Target: DUF7674 domain-containing protein, a bacterial protein; sequence: MNSKKLNMMLIENFPNLIDKYNEEVEWQEGDDTGSHTVYGDVLAPYLIECIVQNNESEVIKILKFIERILELNIKYSDEVIAFSILERIEYEYRNSILLNSNYGELSKKVIEEIRKFNSQ

Binder: a nanobody of 120 residues; starting sequence: QVQLQESGGGLVQPGGSLRLSCAASGSEPSFSSMGWYRQAPGKQREQVATIRFRSFLYYADSVKGRFTISRDNAKNTVYLQMNSLKPEDTAVYYCNARSLGGQLKMGNSWGQGTQVTVSS

The structures and the outcomes described here were all computed by a structure prediction model, and no assay has tested whether any of these designs binds. Residues are numbered sequentially along each chain, not by an antibody scheme.

### Mutant 1: tyrosine 58 to arginine, serine 99 to lysine

The first mutant changed Tyr58, in the binder's second binding loop (CDR2), to arginine and Ser99, in the third (CDR3), to lysine. It came out level with the parent sequence in the prediction, and the parent was kept. The model could not place the parent reliably on the target, so there were no trustworthy earlier contacts for comparison. In the mutant, Arg58 lay against the target's Tyr91, while Lys99 only grazed Glu79 and Phe83. These contacts brought no predicted gain.

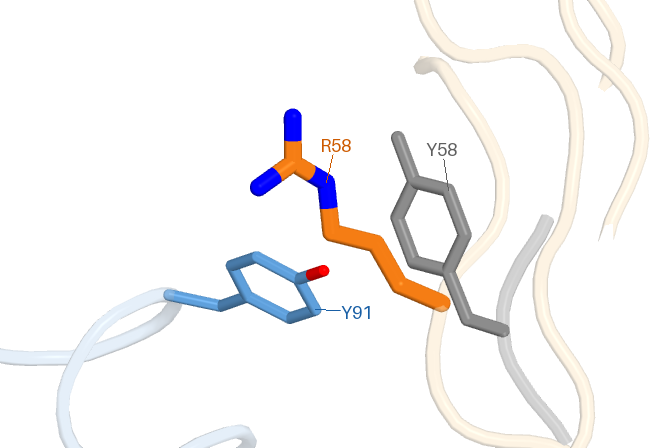
Close-up of tyrosine 58 to arginine near the target's Tyr91, with the old side chain in gray, the new one in orange and the target residue in blue. Here and below, any dashes link polar atoms that lie close in one sampled model; the description keeps to bonds found in a majority of the models.

### Mutant 2: serine 99 to glycine

Here Ser99 of CDR3 was changed alone, to glycine, which removed its small polar side chain. The mutant came out behind the parent sequence, which was kept. Neither version was placed with confidence, so contacts cannot explain the result. Glycine does make a loop more flexible, and that may have contributed.

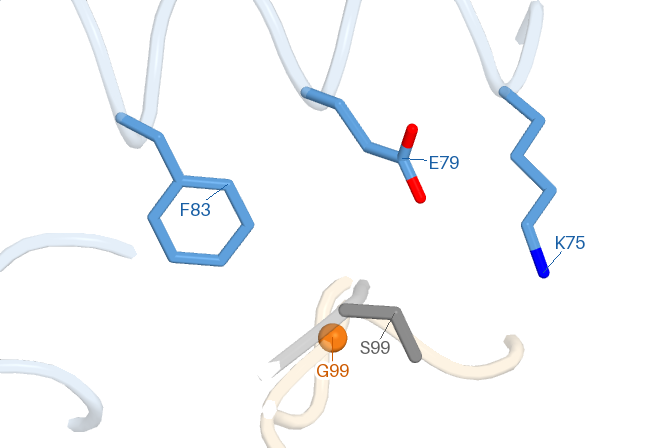
Close-up of serine 99 to glycine, with the target's Lys75, Glu79 and Phe83 drawn.

### Mutant 3: serine 30 to isoleucine, methionine 106 to alanine

This mutant paired a change in the first binding loop (CDR1), serine 30 to isoleucine, with one in CDR3, methionine 106 to alanine. It also came out behind, and the parent sequence stayed as it was. With no dependable placement before or after, the model gave no contact-based reason, and the two effects could not be separated.

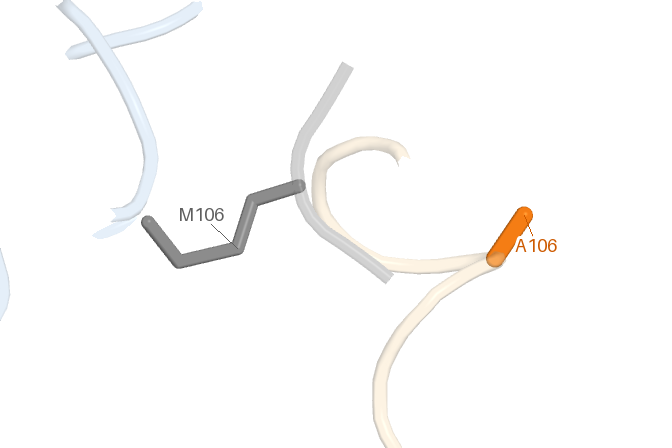
Close-up of methionine 106 to alanine, with the old binder laid onto the new pose; no target residue is close enough to be drawn.

### Mutant 4: phenylalanine 53 to leucine, arginine 54 to aspartate

Two neighbours in CDR2 were changed together: phenylalanine 53 to leucine and arginine 54 to aspartate. The mutant came out far ahead in the prediction, and both changes were carried into a new parent sequence. The model now placed the binder confidently. Asp54 sat against the target's Gly34 and His36, with hydrogen bonds to the backbone of His36 and Thr37 and to Thr37 itself. Leu53 held no lasting contact. A short, polar acid probably suits this stretch of backbone and polar side chains, but the pair was never split, so leucine 53 may have contributed too.

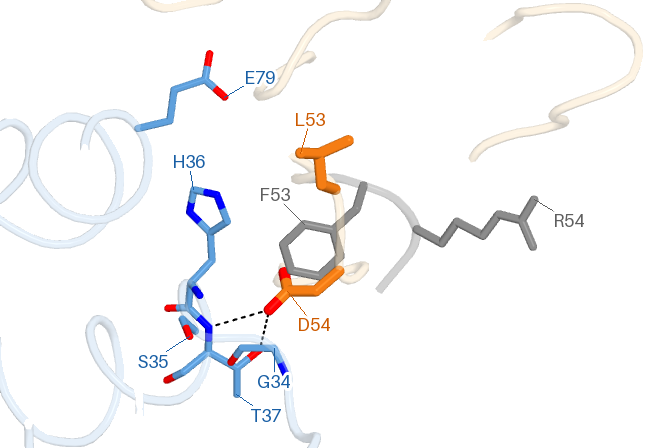
Close-up of phenylalanine 53 to leucine and arginine 54 to aspartate, with the old binder laid onto the new pose and the target's Gly34, Ser35, His36, Thr37 and Glu79 drawn.

### Mutant 5: arginine 98 to lysine, leucine 104 to tyrosine

Two CDR3 positions were changed, arginine 98 to lysine and leucine 104 to tyrosine. The modelled interaction became far weaker, and the parent sequence was retained. In the parent, Arg98 lay against Phe83 and Phe117 and formed a salt bridge with Glu87, while Leu104 nestled against Asp78, Leu106 and Val110. The mutant had no reliable placement, so none of these contacts could be counted on. Tyrosine is larger and more polar than leucine, and may have fitted poorly beside Leu106 and Val110. The share of each change remained unknown.

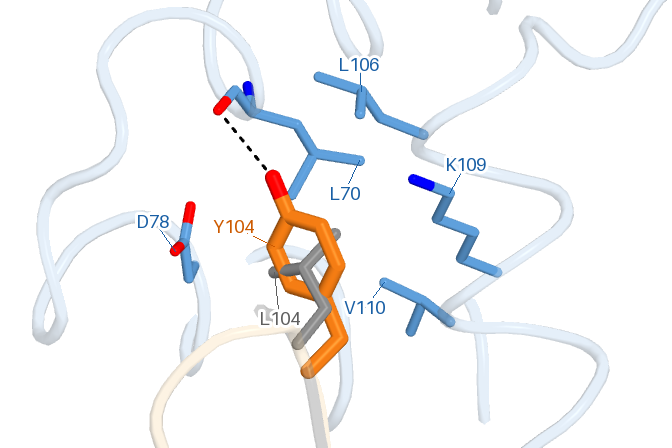
Close-up of leucine 104 to tyrosine, with the target's Leu70, Asp78, Leu106, Lys109 and Val110 drawn.

### Mutant 6: leucine 100 to lysine

Leu100, also in CDR3, was changed alone, to lysine. The mutant fell far behind the parent sequence, which was kept. Leu100 had rested against the target's Asp78 and Glu79, while its backbone hydrogen-bonded to Lys75 and Glu79. With lysine, the confident placement was gone. The acidic neighbours might seem to favour a positive charge, but Lys75 is also close, and repulsion from it is one possible reason for the loss.

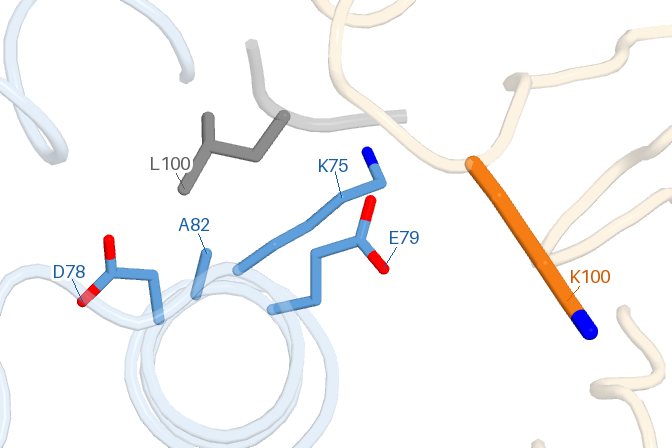
Close-up of leucine 100 to lysine, laid onto the earlier design's pose, with the target's Lys75, Asp78, Glu79 and Ala82 drawn.

### Mutant 7: serine 32 to alanine, arginine 52 to leucine

Serine 32 to alanine, in CDR1, was combined with arginine 52 to leucine, in CDR2. The mutant came out ahead, and both changes passed into the parent sequence. On paper, polar contacts were lost: Ser32 had hydrogen-bonded to His36 and Glu79, and Arg52 had bridged to Glu87 and bonded to the backbone of Phe83. What persisted was the packing, Ala32 against Glu79 and Phe83, and Leu52 against His36 and Phe83. Nonpolar side chains may simply suit the surface around Phe83 better, though the pair does not show which change mattered.

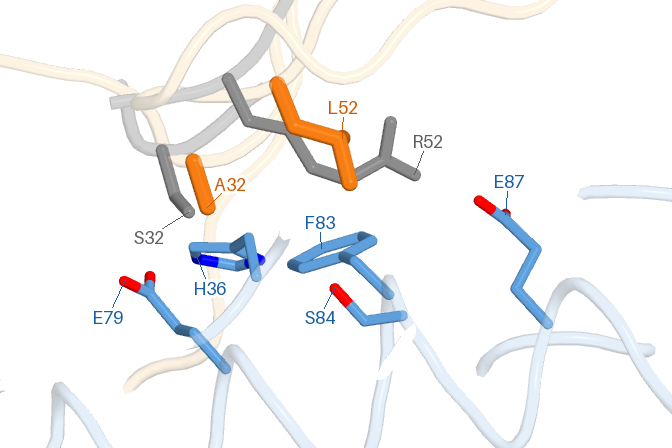
Close-up of serine 32 to alanine and arginine 52 to leucine, with the target's His36, Glu79, Phe83, Ser84 and Glu87 drawn.

### Mutant 8: leucine 52 to phenylalanine, methionine 106 to leucine

Leu52 was changed to phenylalanine and Met106, in CDR3, to leucine. The mutant came out far behind, and the parent sequence stood. Phe52 still met His36 and Phe83. Leu106 kept its backbone hydrogen bond to Glu113 and its packing on Phe83 and Glu113, but exchanged Ile114 for Phe117. Elsewhere, Ser33 lost Phe83 and Asn108 lost its hydrogen bond to Gln120. These modest shifts do not obviously account for so large a drop.

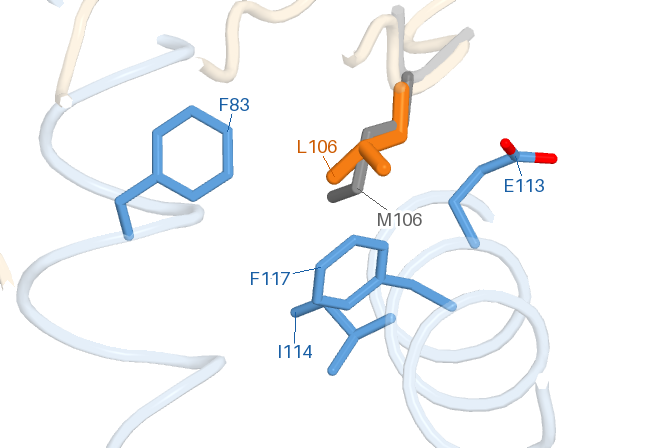
Close-up of methionine 106 to leucine, with the target's Phe83, Glu113, Ile114 and Phe117 drawn.

### Mutant 9: serine 99 to lysine

Serine 99 to lysine was now tried by itself on the confidently placed parent. The modelled interaction became far weaker, and the change was not kept. Ser99 had made only light contact with Lys75, Glu79 and Phe83. Lys99 kept no lasting contact, and the binder adopted a different pose. A long, charged side chain was probably hard to accommodate where a small one had just fitted.

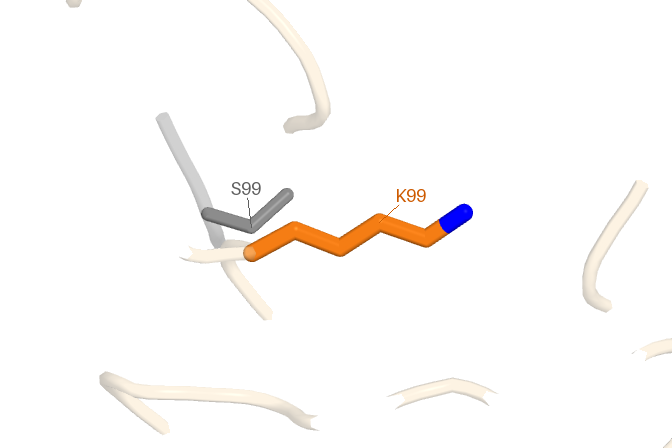
Close-up of serine 99 to lysine, with the old binder laid onto the new pose; no target residue is close enough to be drawn.

### Mutant 10: leucine 52 to phenylalanine, lysine 105 to glutamate

Phenylalanine 52 returned, this time with lysine 105 to glutamate in CDR3. The mutant came out far behind, leaving the parent sequence in place. Lys105 had faced the target's Lys116, a pairing of like charges that glutamate might have been expected to relieve, yet Glu105 held no lasting contact. The pose shifted, Phe52 moved from His36 towards Glu79 and Ala82 while keeping Phe83, and Ser33 lost Phe83. Perhaps the bulkier ring at position 52 was responsible, but the pairing leaves that open.

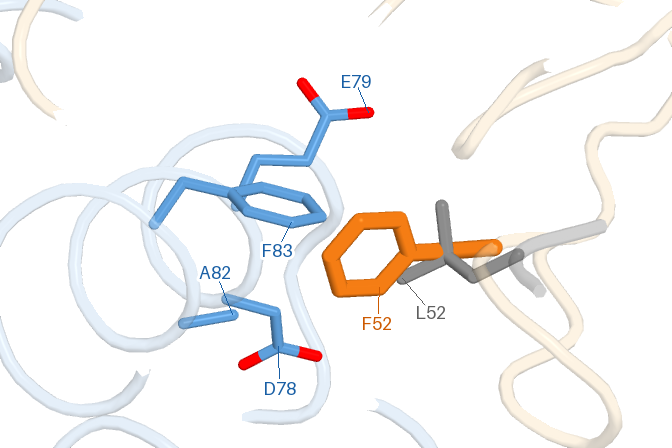
Close-up of leucine 52 to phenylalanine, with the old binder laid onto the new pose and the target's Asp78, Glu79, Ala82 and Phe83 drawn.

### Mutant 11: phenylalanine 56 to alanine

Phe56, in CDR2, was changed alone, to alanine. The mutant came out ahead in the prediction, and alanine 56 joined the parent sequence. Phe56 had lain against two charged target residues, Asp41 and Arg88; Ala56 touched nothing consistently. Meanwhile Leu52 gained Ser84 and Leu53 gained His36, although Asp54 lost its hydrogen bond to the backbone of His36. Removing a large aromatic ring may have let the neighbouring leucines settle closer.

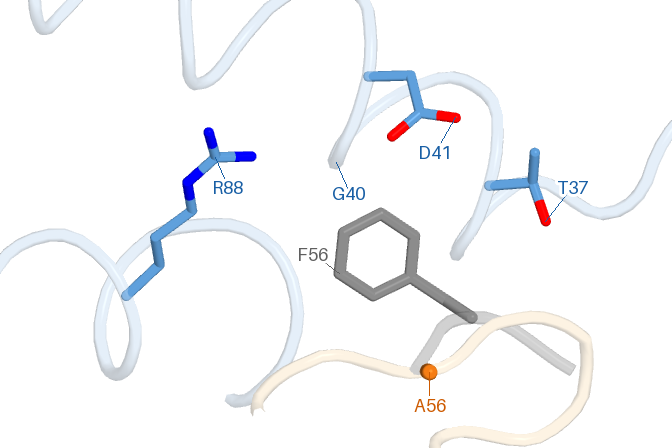
Close-up of phenylalanine 56 to alanine, with the target's Thr37, Gly40, Asp41 and Arg88 drawn.

### Mutant 12: tyrosine 58 to arginine, methionine 106 to leucine

Tyrosine 58 to arginine was joined with methionine 106 to leucine. The mutant came out behind, and the parent sequence was kept. Tyr58 had no lasting contact, whereas Arg58 lay against the target's Arg88, where like charges would be expected to repel. Leu106 again traded Ile114 for Phe117 and kept its backbone bond to Glu113. Asp54 regained the backbone of His36, but Leu52 and Leu53 lost Ser84 and His36 respectively.

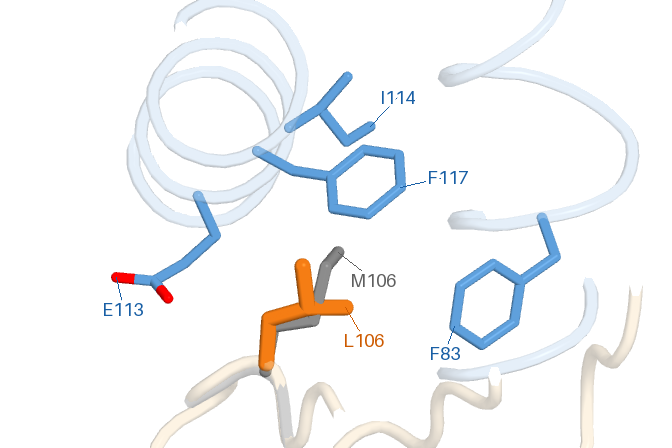
Close-up of methionine 106 to leucine, with the target's Phe83, Glu113, Ile114 and Phe117 drawn.

### Mutant 13: alanine 32 to serine, arginine 98 to lysine

This mutant restored serine at position 32 and changed arginine 98 to lysine. The modelled interaction became weaker, and neither change was kept. Ser32 recovered a hydrogen bond to Glu79, and Lys98 preserved both the packing on Phe83 and Phe117 and the salt bridge with Glu87. The direct contacts therefore do not explain the result. The leucines at 52 and 53 did lose Ser84 and His36, while Ala56 gained His36 and Thr37.

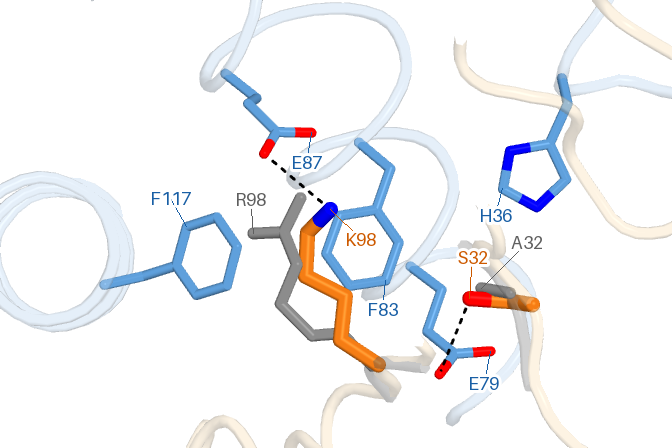
Close-up of alanine 32 to serine and arginine 98 to lysine, with the target's His36, Glu79, Phe83, Glu87 and Phe117 drawn.

### Mutant 14: leucine 52 to phenylalanine, tyrosine 58 to arginine

Two CDR2 changes, leucine 52 to phenylalanine and tyrosine 58 to arginine, were made together. The mutant came out behind the parent sequence, which did not change. Arg58 now formed a salt bridge with Glu87, but Phe52 lost Ser84, Ser33 lost Phe83 and Leu53 lost His36. The new charge pairing evidently did not make up the difference in the prediction.

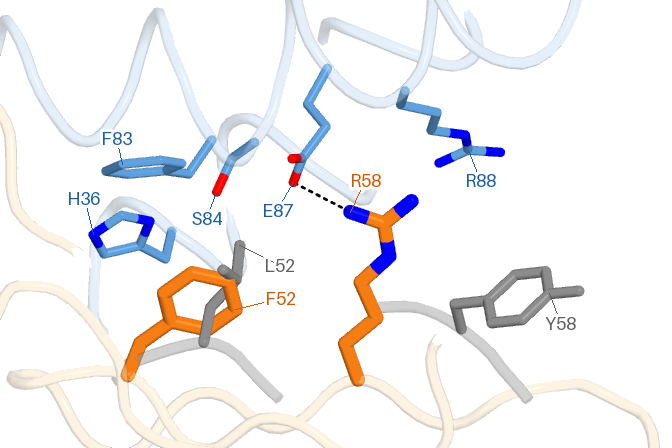
Close-up of leucine 52 to phenylalanine and tyrosine 58 to arginine, with the target's His36, Phe83, Ser84, Glu87 and Arg88 drawn.

### Mutant 15: leucine 52 to phenylalanine, methionine 106 to leucine, on the alanine 56 parent

The pair from mutant 8 was repeated now that position 56 was alanine. Once more it fell far behind, and the parent sequence was retained. Phe52 lost Ser84, and Leu106 again swapped Ile114 for Phe117. Tyr37 and Arg45 gained hydrogen bonds, to Glu87 and to the backbone of Phe117 and Gln120, but Trp110 lost its bond to Gln120, and Ser33 and Leu53 lost their packing. The contacts do not settle which change did more harm.

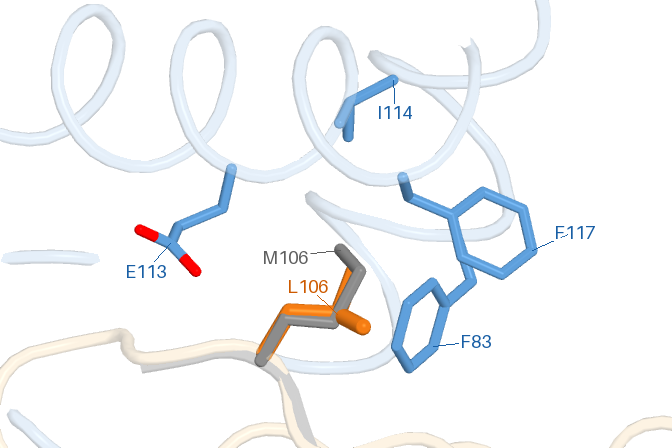
Close-up of methionine 106 to leucine in the alanine 56 background, with the target's Phe83, Glu113, Ile114 and Phe117 drawn.

### Mutant 16: leucine 52 to phenylalanine, lysine 105 to glutamate, on the alanine 56 parent

The pair from mutant 10 was also repeated in this background. It came out behind, and the parent sequence was kept. Residue 105 only brushed Glu113 in either form, and glutamate there would set two negative charges near each other. Phe52 lost Ser84, Ser33 lost Phe83 and Leu53 lost His36, despite new hydrogen bonds from Arg45 and Asp54 to the target's backbone.

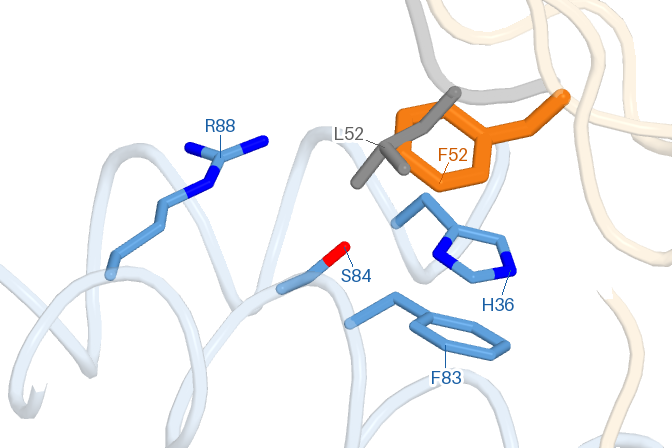
Close-up of leucine 52 to phenylalanine in the alanine 56 background, with the target's His36, Phe83, Ser84 and Arg88 drawn.

### Mutant 17: asparagine 96 to phenylalanine, serine 99 to aspartate

Two CDR3 residues were changed, asparagine 96 to phenylalanine and serine 99 to aspartate. The modelled interaction became far weaker, and the parent sequence was kept. Asn96 had rested on Phe117; Phe96 lay against Asn73 instead. Residue 99 gave up its light contacts for a backbone hydrogen bond to Lys109. The pose shifted, and Ala32 and Ser33 lost their packing on the target. Larger or charged side chains may not fit here, but the two effects were not separated.

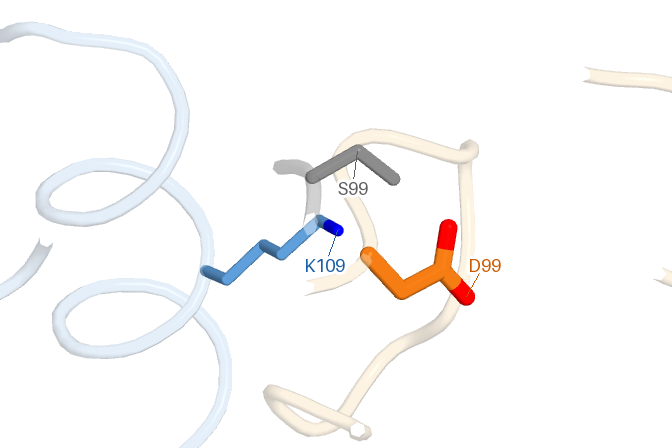
Close-up of serine 99 to aspartate, with the old binder laid onto the new pose and the target's Lys109 drawn.

### The best design and what the target wants

The best design was mutant 11, which carried alanine 32, leucine 52, leucine 53, aspartate 54 and alanine 56, and was predicted to be far better than the start.

Best sequence: QVQLQESGGGLVQPGGSLRLSCAASGSEPSFASMGWYRQAPGKQREQVATILLDSALYYADSVKGRFTISRDNAKNTVYLQMNSLKPEDTAVYYCNARSLGGQLKMGNSWGQGTQVTVSS

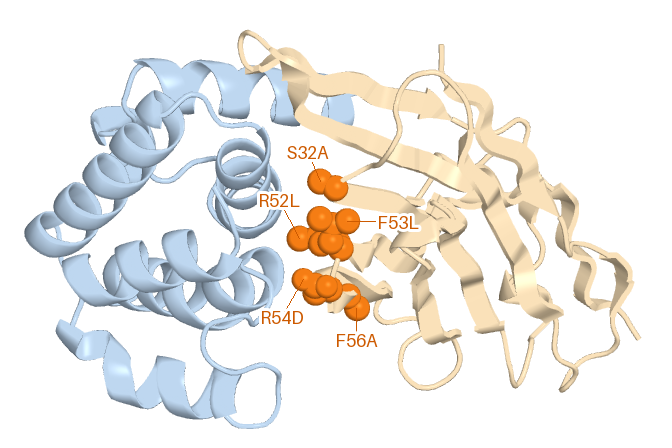
The whole final complex, with the target in pale blue, the binder in pale orange and the side chains that differ from the start as orange spheres.

The predictions favored a largely nonpolar contact centred on the target's Phe83 and Phe117, framed by a few polar and charged partners. In CDR2, leucine at 52 and 53 met His36, and Leu52 also reached Phe83 and Ser84. Phenylalanine at 52 came out behind in all five attempts, though always with a second change. Aspartate 54 suited the stretch around Gly34 to Thr37, and a small residue at 56 was favored over phenylalanine in a test of that change alone. Alanine 32 was adequate against Glu79 and Phe83, and restoring serine, alongside another change, brought no gain.

In CDR3, Arg98 joined packing on Phe83 and Phe117 to a salt bridge with Glu87; lysine there came out behind twice, always in company. Leu100 and Leu104 called for nonpolar side chains, the evidence being cleaner for 100, where lysine was tested alone. Met106 was favored over leucine, again only in combinations, while Asn96 and Asn108 rested on Phe117.

The clearest thing to avoid was lysine at 99 or 100, close to the target's Lys75. Position 99 was best left as a small serine. Arginine at 58 and glutamate at 105 never helped, even when they offered a plausible charge pairing or relieved a repulsion. For this target, the predictions favored well-fitted nonpolar packing over added charge.